Nanobody mutations against a bacterial ChaN domain protein

The target is a bacterial haem-binding uptake Tiki superfamily ChaN domain-containing protein, possibly a single domain of it.

Target sequence: MHLITTPIPLSFVTENANCTNPDGKSLCKAVVDVDRKIMVIGGSMHVDEEEMLLDEESEQNNLWGVNLYPDQFGTSDFVEFDSMINLRPNLGNRSRSVENVETQKQILSIVSSLVHA

Starting nanobody, numbered sequentially along the chain: QVQLVESGGGLVQAGGSLRLSCAASGRTSHTKSMGWFRQAPGKERESVAAINLIDGSTHYADSVKGRFTISRDNSKNTVYLQMNSLKPEDTAVYYCAASFHRLFGLEGLIKYWGQGTQVTVSS

Predicted structure:
Amino acid sequence: MHLITTPIPLSFVTENANCTNPDGKSLCKAVVDVDRKIMVIGGSMHVDEEEMLLDEESEQNNLWGVNLYPDQFGTSDFVEFDSMINLRPNLGNRSRSVENVETQKQILSIVSSLVHA
Amino acid sequence: QVQLVESGGGLVQAGGSLRLSCAASGRTSHTKSMGWFRQAPGKERESVAAINLIDGSTHYADSVKGRFTISRDNSKNTVYLQMNSLKPEDTAVYYCAASFHRLFGLEGLIKYWGQGTQVTVSS
């Protein structure tokens, strides 16, 4: 499990794609801090990645869970907005997705800046 | 960096009562909810009761409503499960759990688990 504060190659995301979705596709779990513009990757659960960011003084309200599919790099399927940690009814987010479009754009921008081919 | 230690399990006759305790220690400042799951042999682990450590609100599984009561001490470091009118179907290993989130009943939101305490209810 790795704190990502500077850009990494896609191969590093592939090495950390430790999870499998129901369709059998490998994915790398990530939690993104939209304020600090950093992420943690390679945890078994998003809550493990969230803990690392909270310990590094991230504010919980800025933390969002996603799944990275390295085989889909360069497509709209690279980042999937799906995590139990996104269930934040007190913030108006009532699903596992990221419902606010501006927050989605922030996450995509941050992931794009931190992961290169 | 949170440790959860359960106590209070044991053998009891149907209709009896037990009180489970869970003491949390370590870096508890990020914990927003605590509660109990249980797992009977051959069954999936299920949520039983939860308490929001911020506002004190509680939630219960339908199968235990009116019989079980979750509470906490003033320090918020210990939670209790008072189990009354126990039935043989309450027989399970009971796990204390803690979450960084107000929502509790989803295993994907649970960061810390206790080692479990056996509750056995004889007929």

All structures and effects on binding are computed estimates, and none has been tested experimentally.

1. R27K+K32Q+H101R+L106I scores far below the starting design. In the starting nanobody, R27 in CDR1 forms a salt bridge with target D55, and K32 grazes target Q60. In CDR3, H101 hydrogen-bonds to target E50 and rests against I85 and R88, while L106 contacts target M84. The candidate cannot be placed reliably on the target, and no single mutation can be blamed.

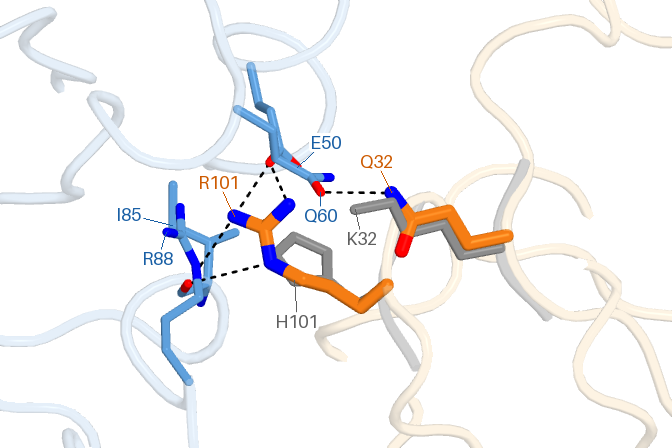
H101R and K32Q near target E50, Q60, I85 and R88, with old side chains in gray, new ones in orange and target residues in blue. Dashes in these pictures mark polar contacts in a single prediction; the discussion ignores those that don't recur across predictions.

2. H101L makes the modelled interaction much weaker. The binding position becomes uncertain with this mutation alone. Leucine offers hydrophobic bulk but cannot replace histidine's hydrogen bond to target E50, which suggests that the site needs polarity as well as fit.

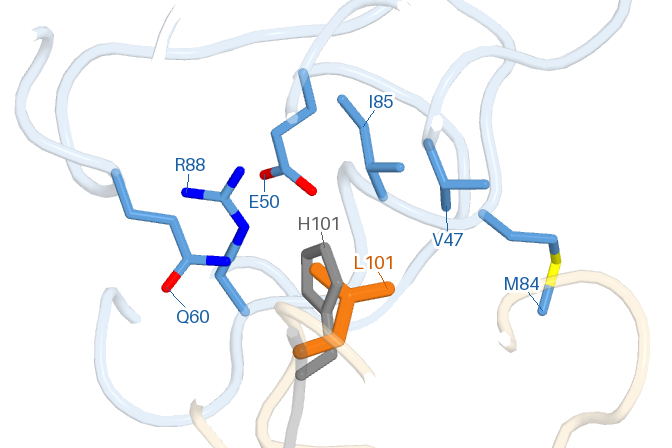
H101L with target E50, M84, I85 and R88.

3. K32R+R102M+L103Q+L109F scores well below the starting design, with no dependable placement. Binder K32 and R102 had only marginal contacts, but L103 lay against target L87 and P89, and L109 against target M84 and I85. A polar glutamine or a bulkier phenylalanine could disturb this hydrophobic surface, though their effects cannot be separated.

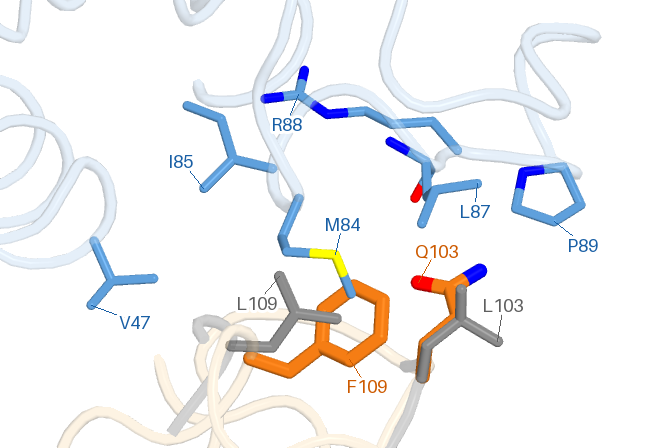
L109F and L103Q with target M84, I85, L87 and P89.

4. R102G+L103V leaves the modelled interaction about unchanged. Glycine gives up a faint contact with target N90, and the shorter valine keeps target P89 while losing L87. Neither long CDR3 side chain appears essential. The starting design is retained.

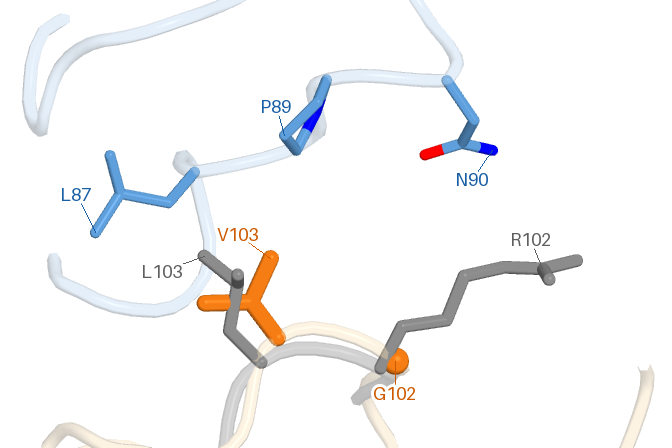
L103V and R102G with target L87, P89 and N90.

5. L103V+G108E+I110V+K111I scores above the starting design and becomes the best design so far. In CDR3, E108 reaches where glycine could not, lying against target M84 and forming a salt bridge with R96. I111 gives up lysine's salt bridges to target D48 and E51 but stays against V47 and E51. Binder V103 keeps target P89, V110 remains marginal, and the unchanged Y112 gains contact with target E51. The new charge pair and a more hydrophobic neighbor for target V47 are plausible contributors, but neither is isolated.

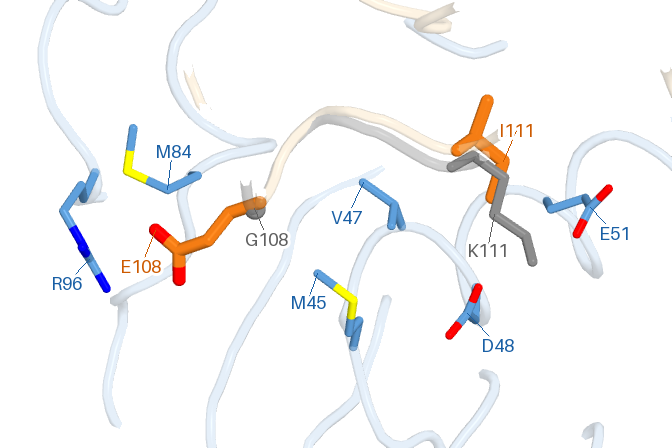
K111I and G108E with target V47, D48, E51, M84 and R96.

6. With H30I+L106I+I111V+Y112F, the modelled interaction gets much weaker than in candidate 5. Phenylalanine lacks the hydroxyl that lets binder Y112 hydrogen-bond to target E51, and valine shortens the side chain facing target V47. The isoleucines reshape groups that met target L54 and M84. The complex is too uncertain to show which change matters.

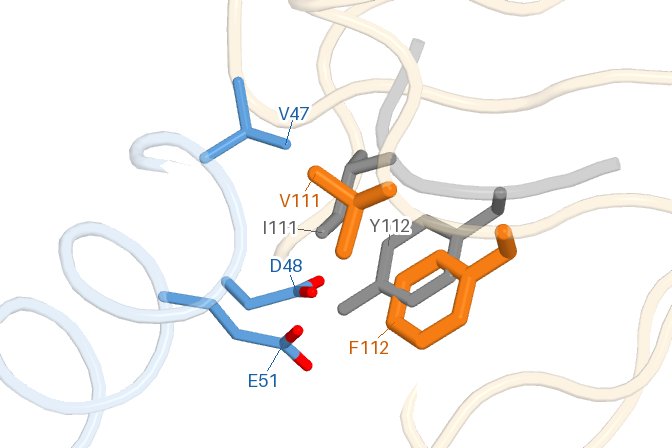
I111V and Y112F with target V47, D48 and E51.

7. R102E strengthens the modelled interaction and is carried forward. In candidate 5 this CDR3 arginine rested against target N90, whereas glutamate only skims it, so direct contacts do not explain the gain. Reversing the charge may suit a region of the target that includes R88 and R96.

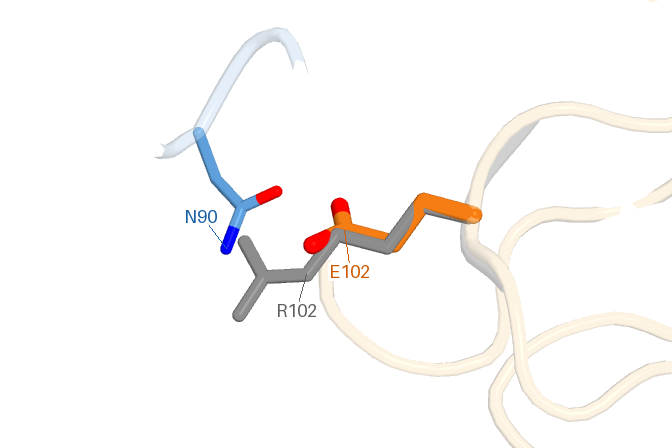
R102E beside target N90.

8. S29P+L106Y scores above candidate 7 and is the new best design so far. Position 29 in CDR1 makes no lasting target contact as either residue, and Y106 meets target M84 as leucine did. Binder R27 loses its salt bridge to target D55, and binder Y112 loses some contact with E51 while keeping its hydrogen bond. Proline may stiffen the loop, or the aromatic ring may cover methionine better, but the contacts do not settle the cause.

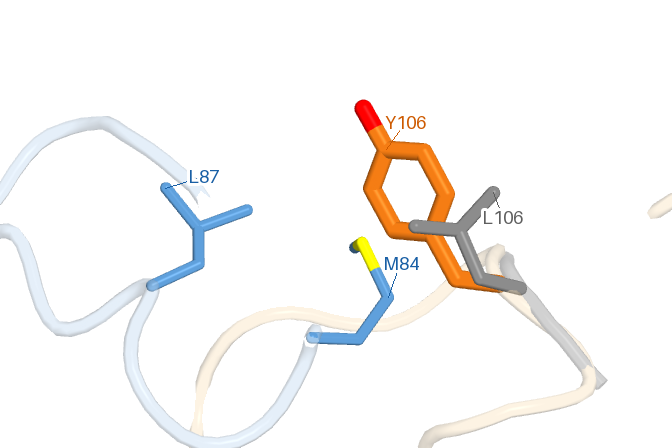
L106Y with target M84 and L87.

9. H30R+V103I+E108N+Y112W falls far below the best design so far and has no trustworthy placement. Neutral asparagine cannot keep the salt bridge from binder E108 to target R96. The other mutations enlarge side chains that met target L54, the L87/P89 patch and E51, respectively. Lost charge pairing and crowding are both possible causes.

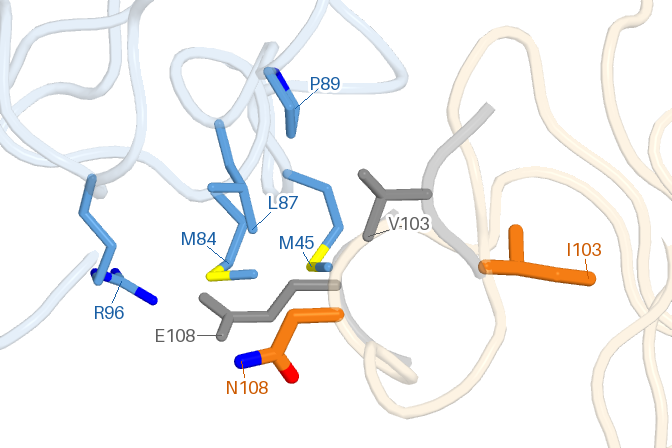
E108N and V103I, overlaid on the earlier design's pose, with target M84, L87, P89 and R96.

10. H30Y scores level with the best design so far and is not kept. The CDR1 tyrosine stays against target L54 and adds a hydrogen bond to its backbone. Meanwhile, binder F100 loses contact with target E50, and binder H101 with target R88, which may offset the new bond.

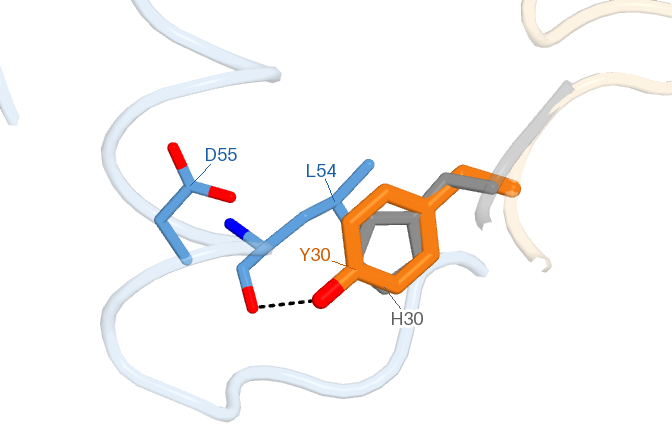
H30Y with target L54 and D55.

11. H101T+E102R+E108Y+L109F weakens the modelled interaction sharply. The candidate replaces the histidine bonded to target E50, undoes the favorable mutation at binder position 102, removes the charge paired with target R96 and enlarges the side chain facing target M84 and I85. Any of these could contribute, and its position on the target is unresolved.

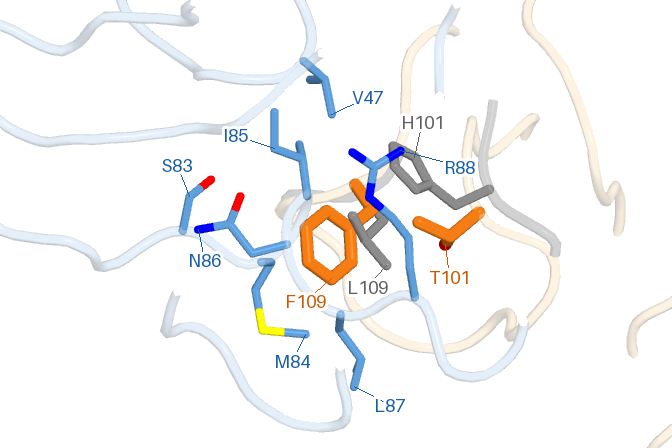
H101T and L109F, overlaid on the earlier design's pose, with target M84, I85, L87 and R88.

12. F100Y makes no appreciable difference to the modelled interaction. This CDR3 residue keeps its contacts with target E51 and L54 and its backbone hydrogen bond to Q60. Tyrosine adds a hydrogen bond to target E51 but loses contact with E50, an apparently even trade. F100 stays.

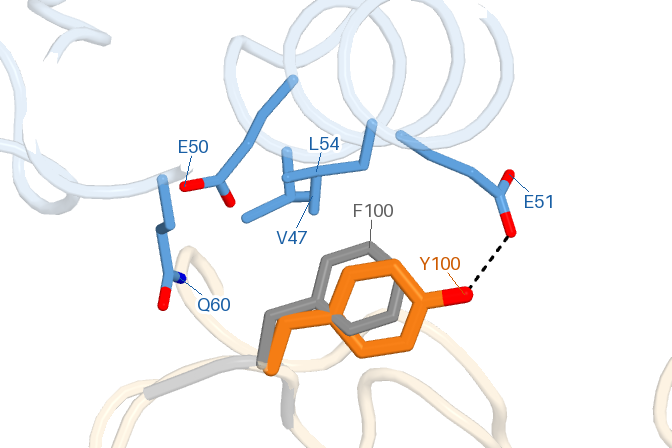
F100Y with target E50, E51, L54 and Q60.

13. E107D+L109Y scores far below the best design so far, and the model finds no reliable arrangement. Binder E107 only brushed target M45, whereas L109 sat firmly against target M84 and I85. A large, hydroxyl-bearing ring at 109 is the likelier problem, although aspartate could also alter the loop.

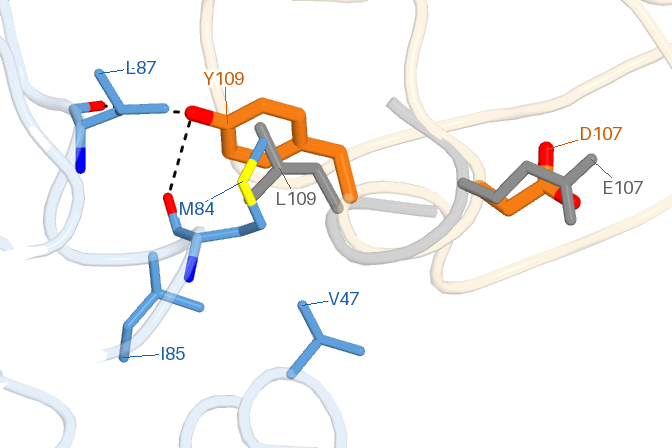
L109Y and E107D with target V47, M84, I85 and L87.

14. With E102K, the modelled interaction gets weaker. Lysine makes no persistent target contact, and binder F100 loses touch with target E50. Since glutamate also scores above arginine here, charge seems a better explanation than the faint contact with target N90. E102 stays.

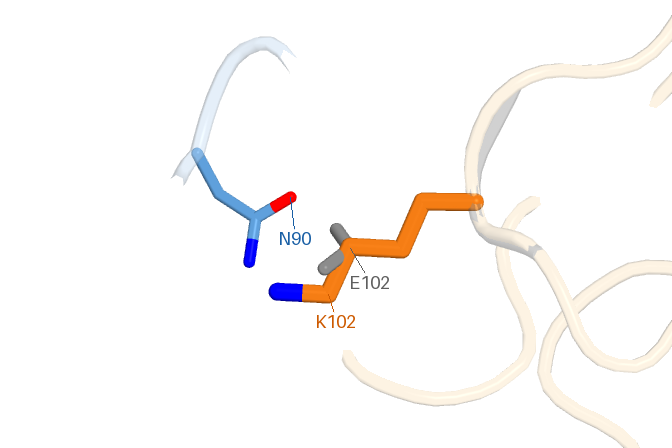
E102K beside target N90.

15. Y112R scores about the same as the best design so far and is not adopted. At the end of CDR3, a salt bridge replaces the hydrogen bond to target E51, while binder F100 loses contact with target E50. Either polar partner seems to satisfy E51.

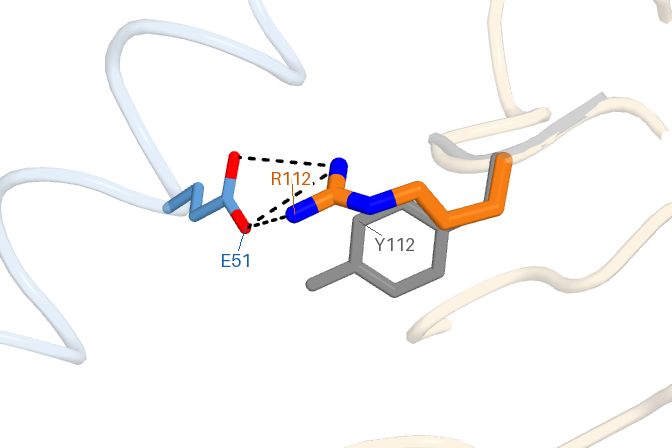
Y112R beside target E51.

16. L109R makes the modelled interaction much weaker. Arginine still meets target M84 and hydrogen-bonds to the backbone of L87, but it loses I85. Binder V103 also loses target L87, and binder E108 loses its salt bridge to target R96. A long, charged side chain appears to fit this hydrophobic site poorly and to displace its neighbors.

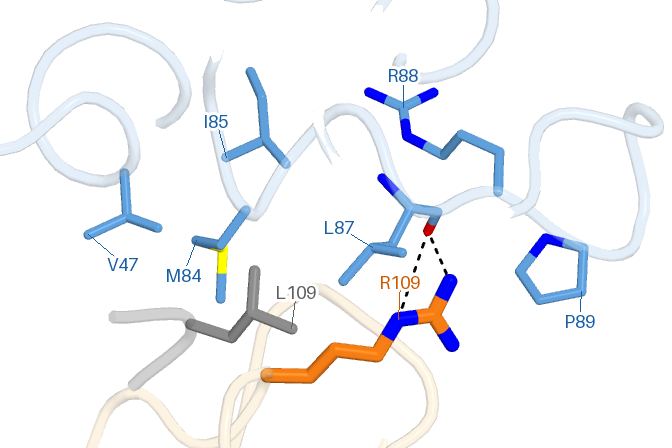
L109R with target M84, I85, L87 and P89.

17. V103I scores far below the best design so far. Valine lay against target L87 and P89, but isoleucine holds no stable target contact. Size alone is an unlikely explanation, since leucine fitted here in the starting design. Isoleucine's particular branching may be awkward in the current loop.

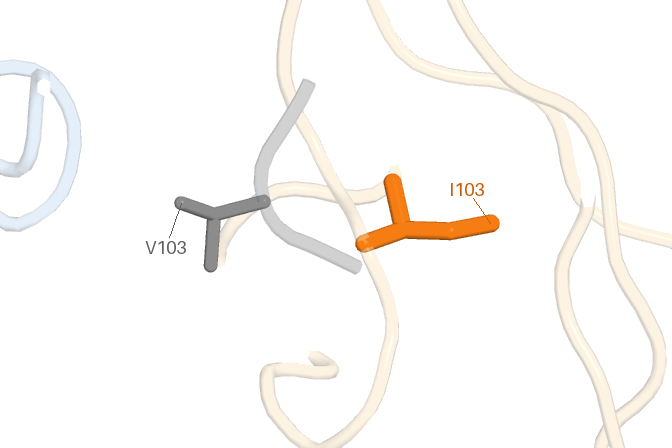
V103I, with the old binder overlaid on the new pose and no target residue near enough to draw.

18. H101D greatly weakens the modelled interaction. The hydrogen bond to target E50 disappears, leaving only glancing contacts with Q60, I85, L87 and R88, and binder V103 loses target L87. Aspartate is shorter than histidine and probably repels E50. Together with H101L, this suggests that neither hydrophobicity nor polarity alone is enough.

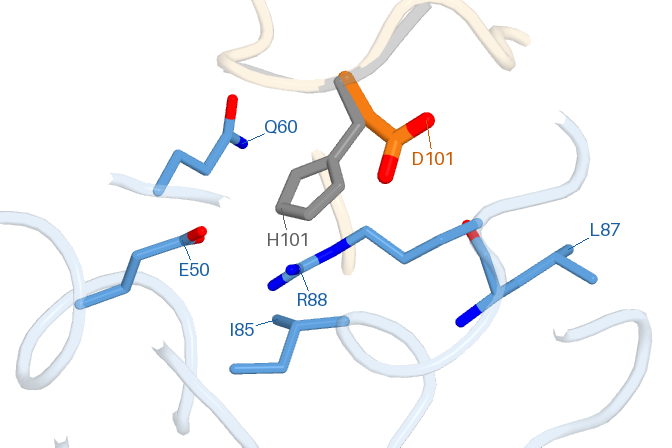
H101D with target E50, Q60, I85, L87 and R88.

19. K32S+F100M leaves the modelled interaction essentially as it was and is not kept. Serine drops the hydrogen bond that binder K32 now makes to target Q60. Methionine preserves phenylalanine's contacts and also reaches target V47, while binder H30 gains a hydrogen bond to target D55. The gains and the loss may cancel.

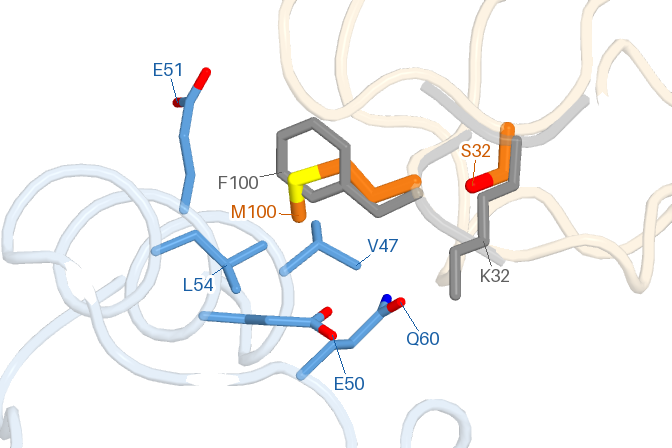
F100M and K32S with target V47, E50, E51, L54 and Q60.

The best design overall is candidate 8, carrying S29P+R102E+L103V+L106Y+G108E+I110V+K111I. It scores far above the starting design, and its interface is predicted with confidence.

Final sequence: QVQLVESGGGLVQAGGSLRLSCAASGRTPHTKSMGWFRQAPGKERESVAAINLIDGSTHYADSVKGRFTISRDNSKNTVYLQMNSLKPEDTAVYYCAASFHEVFGYEELVIYWGQGTQVTVSS

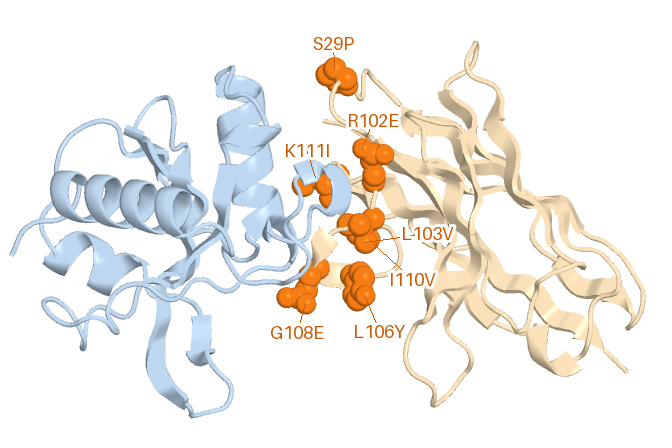
The whole final complex, with the target in pale blue, the binder in pale orange and side chains that differ from the start as orange spheres.

The predictions favor an interface carried mainly by CDR3. They prefer histidine at binder position 101, hydrogen-bonded to target E50 and fitted against I85 and R88. The target's hydrophobic surface suits leucine at binder 109 against M84 and I85, and valine at binder 103 against L87 and P89. Glutamate is favored at binder 102. Binder Y106 on target M84, E108 paired with target R96, and I111 against target V47 belong to successful combinations, though their individual contributions are unknown.

The models allow more freedom around target E51 and L54. Binder position 100 accepts phenylalanine or tyrosine, and methionine alongside K32S. Position 112 accepts tyrosine or arginine as a partner for E51, and position 30 accepts histidine or tyrosine against L54.

The predictions disfavor leucine or aspartate at binder 101, positive charge at 102, isoleucine at 103 and arginine at 109. Aromatic residues at 109 are also suspect, although they appear only in combinations. An added hydrogen bond is not enough to improve a candidate when neighboring contacts are lost with it.